# Designing a nanobody against RimM

The target is ribosome maturation factor RimM from Rikenellaceae.

Target sequence: MNTLETVGKVSKPFGREGELIINLYDTFPEEFDKREPLFASIDALAVPLFIEKFERRGHSSALVTFADFDTQERAAELVGLELSLRTDDEEADDDIVYLEDLVGFRATFDGHPLRGEITDYIDSEQNPLFAITAEGREILVPAAEEMISALDIDAREITFVLPEGLLDLYL

Starting nanobody, numbered sequentially: QVQLVESGGGLVQAGGSLRLSCAASGIPVINYILAWYRQDPGKQRALVARINMRGITNYDDSVKGRFTISRDNAKNTVHLQMNSLKPEDTAVYYCNAYNPLFGTDYWGQGTQVTVSS

Predicted structure:
């Protein structure tokens, strides 16, 4: 069901804190989200490896540390394994269908310079709301179709068009 | 007030081409999955082509390679390029816009396509 694309290979250990040199294949994305796991095939299972540190070293290599593999001995177990990343095909098949899936999207507002992030979805039967954190403040916006002027799923951005004066209540 | 207005239908000889257009007002099509459906007399509407918000397309097997759906979010339109038309393509064609987050679904009034042998 899930689709994985091979994007690199663990080449060799580096340093004393479990750092690894990985070779990056041409399939490795230029804009990589380090919060997403890389997957290694261990005993025919796709095992997620979560990144703690990632530093690109030139065109085709990176220095990486994985959570739970941050000692020399543990990291050595990964040498030689190919690394995969979950592909965009899953995003293409999963048009966003739930409002809570928008948590984490960057928020902009038509006609206003304020920028924020959706940090929560408040699922109320009568008044569902997005909680948006902007400039250290929490802004509650109705989760209603008429409040959304644009949604860019690939960029993870959402633009709100709000009633005049609503933002003034928070600023 | 939301409106979807189809145009470009008509009578064409088999092997010919038509380009259907659908202009939306009252909604920003960028937030919608857009589609063309057809309806034969006495039958339910059937999907012909769909284009999602990321631009990924899906076609009924009977039209693959002959029809192309496209969207223009800046002009708030969706199109269906219909090539190599067959008499079996004769139907009323409807424009559809669906917002999966809110479950809202809008339809045009339809445009007749008639393909003569």
């Amino acid at each position: 069901m899930n689709t994985l694309e091979t994007v690199g290979k663990v080449s060799k250990p580096f340093g004393r804190e479990g750092e690894l040199i990985i070779n990056l294949y041409d399939t490795f994305p230029e804009e990589f989200d380090k919060r997403e796991p890389l997957f290694a095939s261990i005993d025919a299972l796709a095992v997620p490896l979560f990144i703690e540190k990632f530093e690109r070293r030139g065109h085709s290599s990176a220095l990486v540390t994985f959570a739970d593999f941050d000692t020399q001995e543990r990291a050595a177990e990964l040498v030689g394994l190919e690394l995969s990343l979950r592909t965009d095909d899953e995003e293409a098949d999963d048009d966003i269908v739930y409002l809570e899936d928008l948590v984490g999207f960057r928020a902009t507002f038509d006609g206003h310079p304020l920028r924020g992030e959706i940090t929560d979805y408040i699922d109320s039967e009568q008044n569902p709301l997005f909680a948006i954190t902007a400039e250290g403040r929490e802004i509650l916006v109705p989760a209603a179709e008429e409040m959304i002027s644009a949604l860019d799923i690939d960029a993870r951005e959402i633009t709100f068009v709000l009633p005049e004066g609503l933002l003034d209540l928070y600023l | 007030q939301v409106q979807l207005v189809e145009s470009g239908g008509g009578l064409v000889q088999a092997g010919g081409s038509l380009r259907l257009s659908c202009a939306a007002s009252g909604i920003p099509v960028i937030n919608y999955i857009l589609a063309w459906y057809r309806q034969d007399p006495g039958k339910q509407r059937a999907l012909v082509a769909r284009i999602n918000m990321r631009g990924i397309t899906n076609y009924d097997d009977s039209v693959k390679g002959r029809f192309t759906i496209s969207r223009d979010n800046a002009k708030n339109t969706v199109h269906l390029q219909m090539n190599s038309l067959k008499p079996e393509d004769t139907a009323v064609y409807y424009c559809n816009a669906y917002n999966p987050l809110f479950g809202t679904d809008y339809w045009g009034q339809g445009t007749q396509v008639t393909v003569s042998s």

All structures and binding effects here are computed, not measured.

## CDR2 and the CDR3 tip

What happens to binding when the nanobody carries N52H? In the starting parent, N52 hydrogen-bonds to target D95.

Result: Predicted binding deteriorates sharply, and no reliable pose emerges. A ring may be unable to reproduce the short amide's bond.

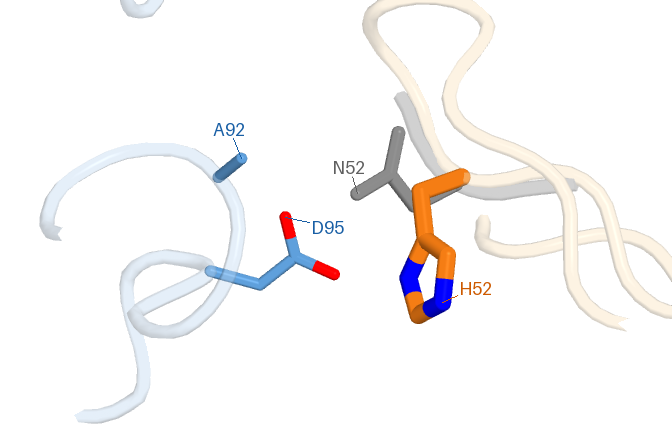
N52H near target A92 and D95, with the old side chain gray, the new one orange and target residues blue. Each close-up shows one of several predicted models, with close polar atoms joined by dashes; only those that persist from model to model count as bonds in the text.

Is binding preserved in the I33R/F102L mutant? Binder I33 grazes target D95, while binder F102 lies against target L99, A143, A144, E145 and I148.

Result: No, predicted binding is greatly reduced, with no dependable pose. Leucine may underfill the aromatic site, but this pair cannot separate the mutations.

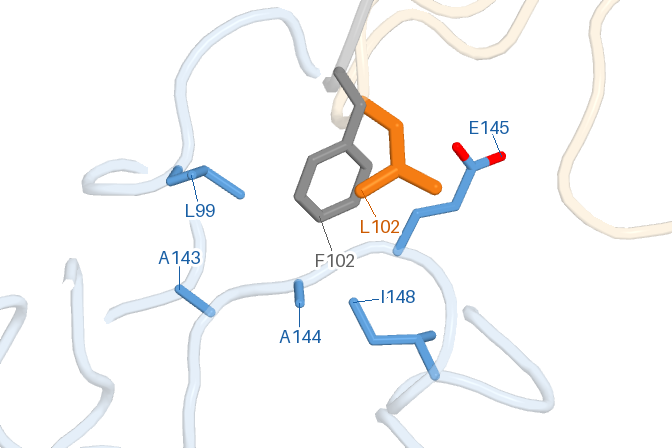
F102L beside target L99, A143, A144, E145 and I148.

Does P28G/L101V outperform the parent? Binder P28 brushes target S149, and binder L101 packs against target I96, V97, Y98 and L99.

Result: No, it is predicted to underperform badly and cannot be placed confidently. Valine's shorter reach or glycine's flexibility could be responsible.

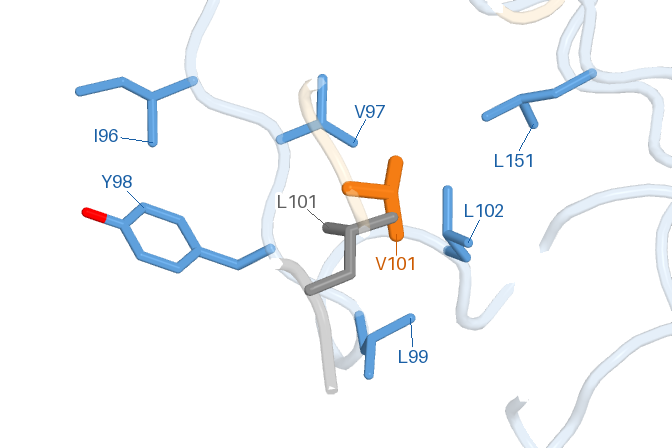
L101V among target I96 to L99, L102 and L151.

## CDR1 and its neighbours

Would I33R alone strengthen the grip? The binder's isoleucine only skims target D95.

Result: No, predicted binding stays roughly where it was. The pose moves, and arginine finds no lasting partner. This tolerance implicates F102L in the earlier pair's loss.

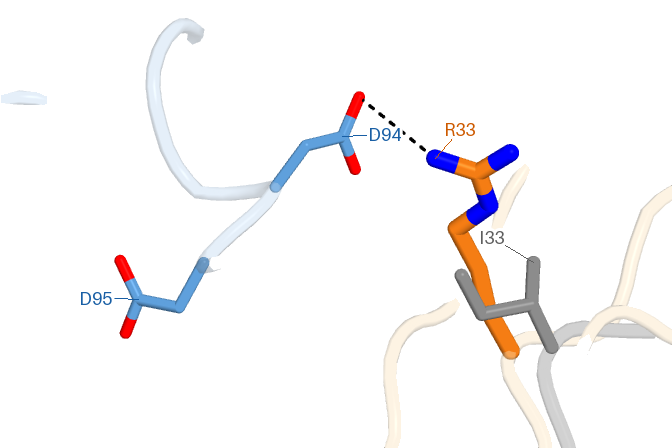
I33R near target D94 and D95.

How does N31L/I56L affect affinity? Binder N31 hydrogen-bonds to the backbone of target I148 and L151 and touches A150. Binder I56 grazes target A92.

Result: There is no discernible predicted effect, so the parent stays. Binder L31 packs against those same three residues, L56 makes no stable contact, and binder R50 gains a salt bridge to target D95. New contacts may offset the lost hydrogen bonds.

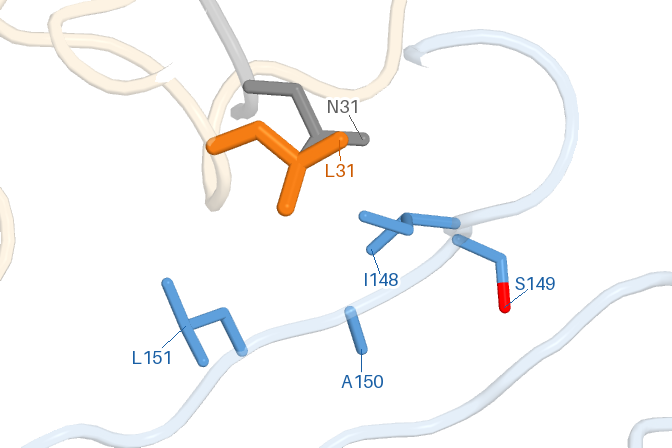
N31L alongside target I148 to L151.

## The CDR3 flank and CDR2

What happens to binding with T104S/D105N? Binder T104 hydrogen-bonds to and packs against target E145, whereas binder D105 has no regular partner.

Result: Binding probably improves, and this mutant becomes the parent. In a shifted pose, serine keeps the hydrogen bond and N105 stays free. Removing a negative charge may suit this acidic target, though neither mutation is tested alone.

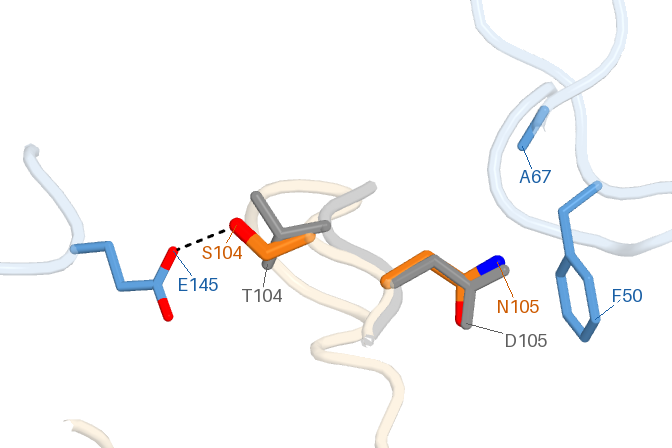
T104S/D105N with target F50, A67 and E145.

Is binding preserved with M53L/G55N? Binder M53 rests on target L151 and I153, and binder G55 makes no consistent contact.

Result: Predicted binding is preserved and improved, so both mutations carry forward. The pose shifts, with binder L53 on target I153 and N55 unengaged. The contacts do not explain the gain.

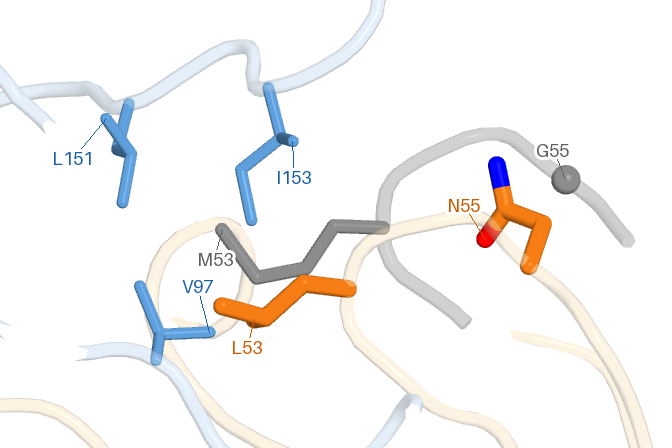
M53L/G55N near target V97, L151 and I153.

Does N52Y/I56G outperform the parent? Binder N52 bonds to target D95, and binder I56 lightly touches target D94.

Result: No, it underperforms in the prediction. Tyrosine instead bonds to target D89 and packs against E91 and A92, while glycine grazes E91. The pose shifts and binder R50 loses its salt bridge to target D95, suggesting the new contacts are poor substitutes.

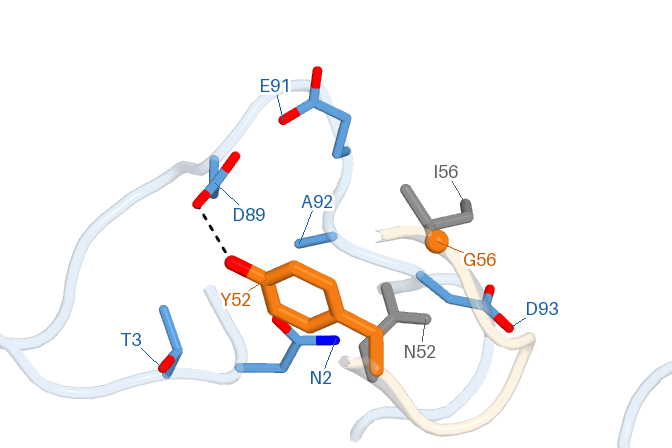
N52Y/I56G near target D89, E91, A92 and D93.

## Around the hydrophobic patch

Would P100E/L101I strengthen the grip? Binder P100 sits on target V97, and binder L101 now contacts target V97, Y98, L99, L102 and L151.

Result: No, the modelled grip weakens greatly. Glutamate lands near the like-charged target D95, and isoleucine reaches only target I96, L99 and L102. The shifted binder loses its R50 salt bridge and N99's bond to target E145. Repulsion and altered packing may both contribute.

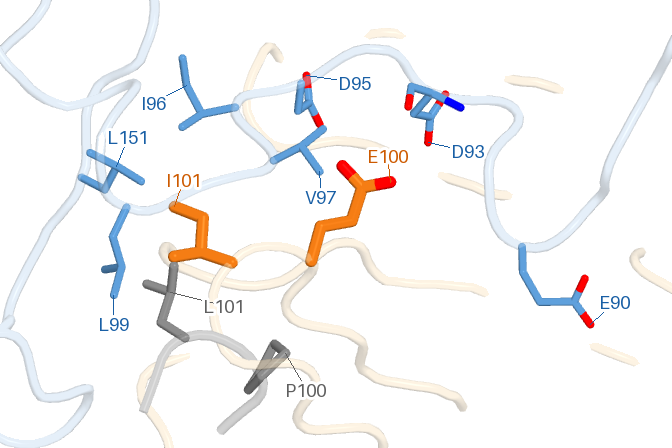
P100E/L101I near target D95, I96, V97, L99 and L151.

How does N31F/F102R affect affinity? Binder N31 bonds to the target backbone at I148 and L151, and binder F102 fills the site between target L99 and I148.

Result: Predicted affinity falls steeply, leaving no trustworthy pose. Phenylalanine cannot make those side-chain hydrogen bonds, and arginine may be costly to bury, even beside target E145.

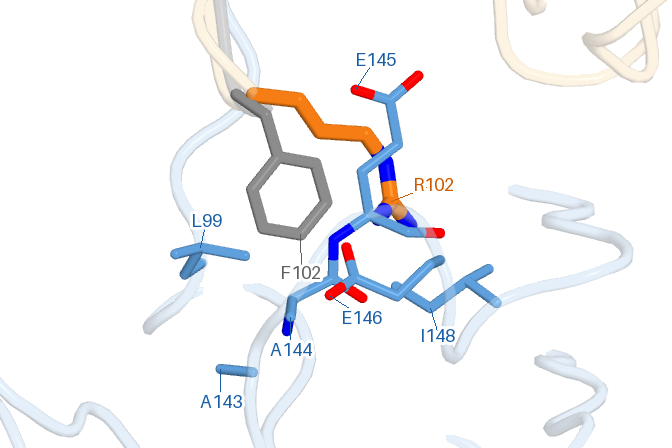
F102R beside target L99, A143 to E146 and I148.

What happens to binding with R54F? Binder R54 packs against target I153 and forms a salt bridge with D154.

Result: Binding probably deteriorates. Phenylalanine keeps the packing but cannot pair with the acid, so the charge appears to matter.

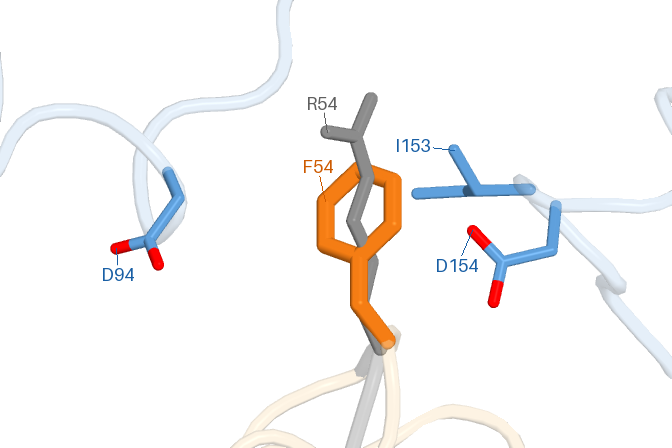
R54F near target D94, I153 and D154.

Is binding preserved with I33N/L101I? Binder I33 now packs against target D95, and binder L101 spans the hydrophobic patch around target L99.

Result: No, predicted binding is reduced. The pose moves, asparagine scarcely reaches target D95, and isoleucine keeps target V97, L99 and L151 but loses Y98 and L102. Thinner packing at either position could explain this.

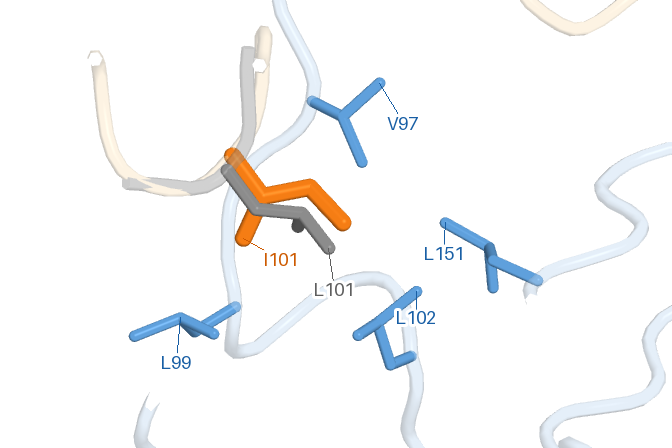
L101I among target V97, L99, L102 and L151.

## Along target E145 to I153

Does I30Y/Y32K outperform the parent? Binder I30 leans on target A150, and binder Y32 hydrogen-bonds to target E145.

Result: No, it is predicted to fall far short. Lysine forms a salt bridge with target E145, and the new tyrosine bonds to target L151's backbone. However, the pose shifts and binder N31 loses both backbone bonds and its packing, which may outweigh the gains.

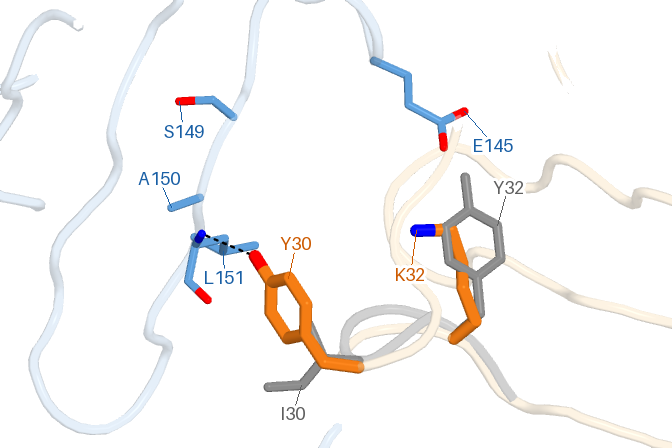
I30Y/Y32K beside target E145 and S149 to L151.

Would L53D/L101W strengthen the grip? Binder L53 covers target I153, next to the patch held by binder L101.

Result: No, the predicted grip is much weaker. Tryptophan keeps leucine's partners and adds target I153, which aspartate hardly touches. In the shifted pose, binder I30 and N31 leave target A150, and N31's bond to target I148 breaks. Excess bulk or an acid facing a nonpolar surface could be the cause.

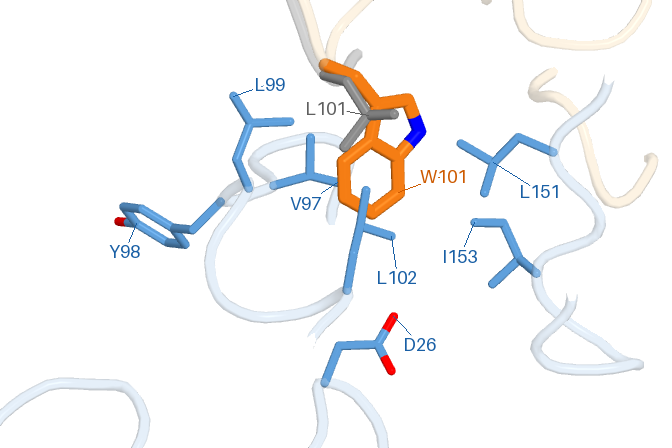
L101W among target V97, Y98, L99, L102, L151 and I153.

How does I27A/F102E affect affinity? Binder I27 just reaches target E145, which also borders binder F102.

Result: Predicted affinity drops sharply, with no convincing pose. Glutamate would put a charge in a largely nonpolar site beside another acid, although I27A may contribute.

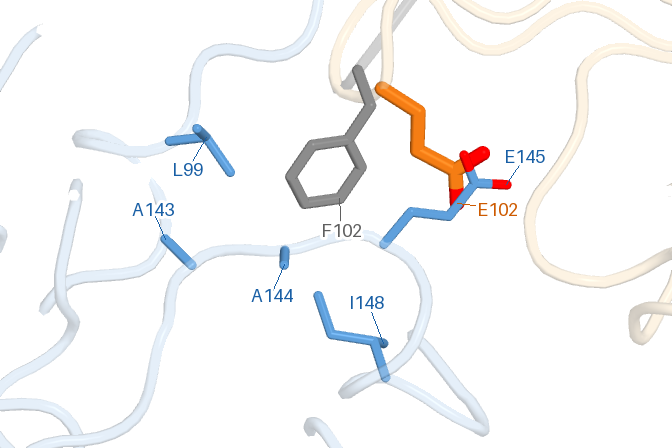
F102E beside target L99, A143, A144, E145 and I148.

## Near the target's acidic loops

What happens to binding with N52K? Binder N52 donates a hydrogen bond to target D95.

Result: Binding probably deteriorates. Lysine loses that bond and merely brushes target D94. As with histidine and tyrosine, asparagine's size and geometry seem hard to replace, even with a complementary charge.

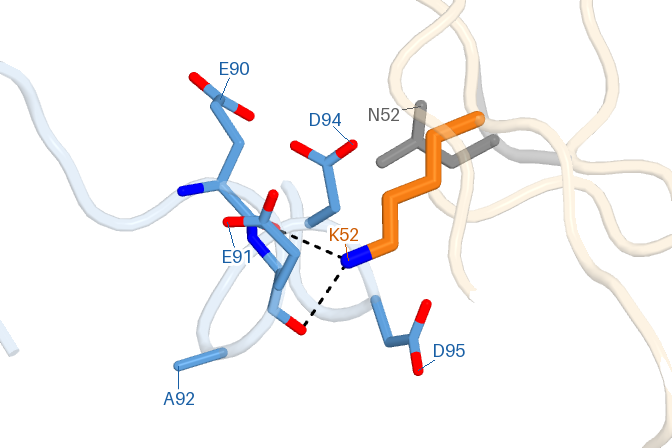
N52K near target E90, E91, A92, D94 and D95.

Is binding preserved with P100V/S104L? Binder P100 contacts target V97, and binder S104 bonds to target E145.

Result: No, predicted binding is much reduced. Valine packs against target I96 and V97, while leucine touches target E145 without bonding. As the pose shifts, binder N99 also loses its bond to that acid, and binder L101 leaves target Y98. Lost hydrogen bonds or lost proline rigidity may be responsible.

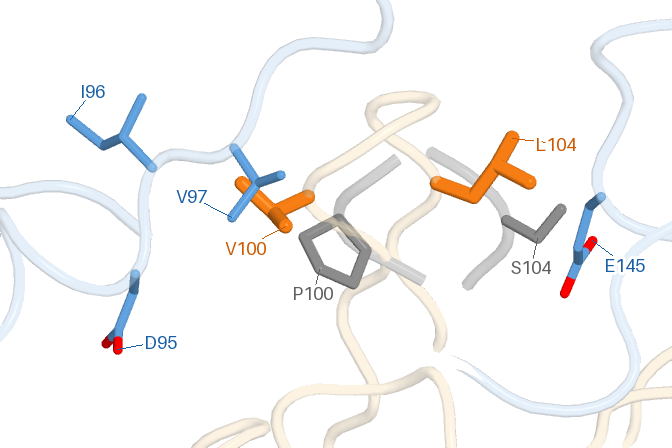
P100V/S104L near target D95, I96, V97 and E145.

Does N58K outperform the parent? Binder N58 has no persistent contact with the target.

Result: Yes, it is predicted to outperform, and it is kept. Lysine has no steady partner either, but binder Q44, R45 and Y98 gain contacts with target P48, F50 and D33, respectively. The effect seems indirect, perhaps through overall charge.

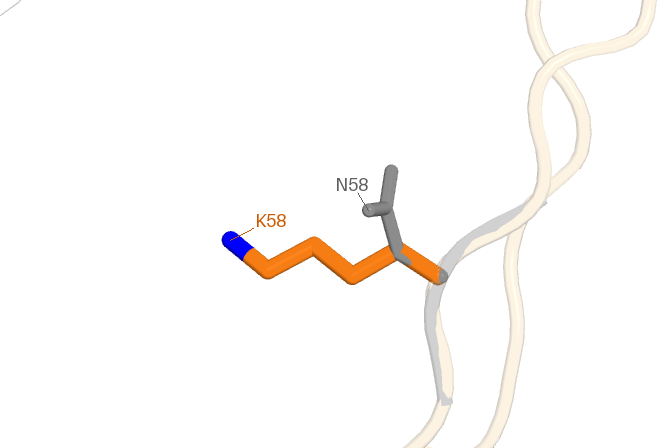
N58K, with no target residue close enough to draw.

## What RimM wants from a binder

The best design carries M53L/G55N/N58K/T104S/D105N. It is predicted to bind far better than the start, with a confidently modelled interface.

Final sequence: QVQLVESGGGLVQAGGSLRLSCAASGIPVINYILAWYRQDPGKQRALVARINLRNITKYDDSVKGRFTISRDNAKNTVHLQMNSLKPEDTAVYYCNAYNPLFGSNYWGQGTQVTVSS

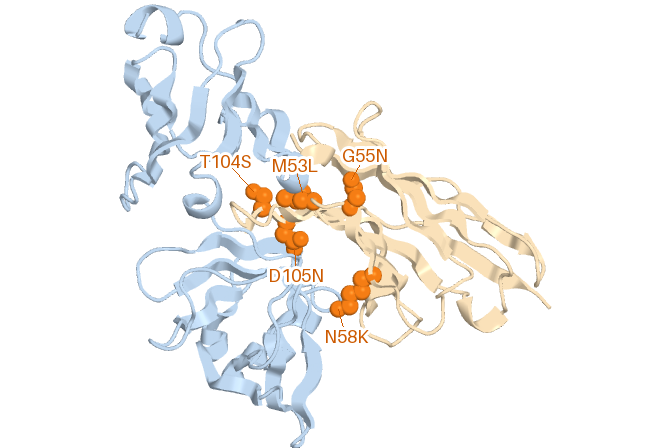
The final complex, with target pale blue, binder pale orange and changed side chains as orange spheres.

The predictions favor a hydrophobic CDR3 tip: binder P100 on target V97, leucine at 101 across the patch around target L99, and phenylalanine at 102 against target A143 to E145 and I148. Every mutant altering these fares worse, though each carries a second mutation.

Around that tip, they favor hydrogen-bond donors at binder 32, 99 and 104 for target E145, and N52 with R50 for target D95. Binder 53 suits a nonpolar side chain against target I153, and 54 a positive one for target D154. Binder N31 bonds to the target backbone, although leucine appears tolerable there. In the final model, binder N105 also meets target K34 and R35, while framework Q44, R45 and W107 extend the interface across target P48 and F50 to E52.

The predictions argue against acids at binder 53, 100 or 102, larger residues at 52, and new contacts that cost established hydrogen bonds. They favor conservative changes at the rim and possibly a less negative binder overall.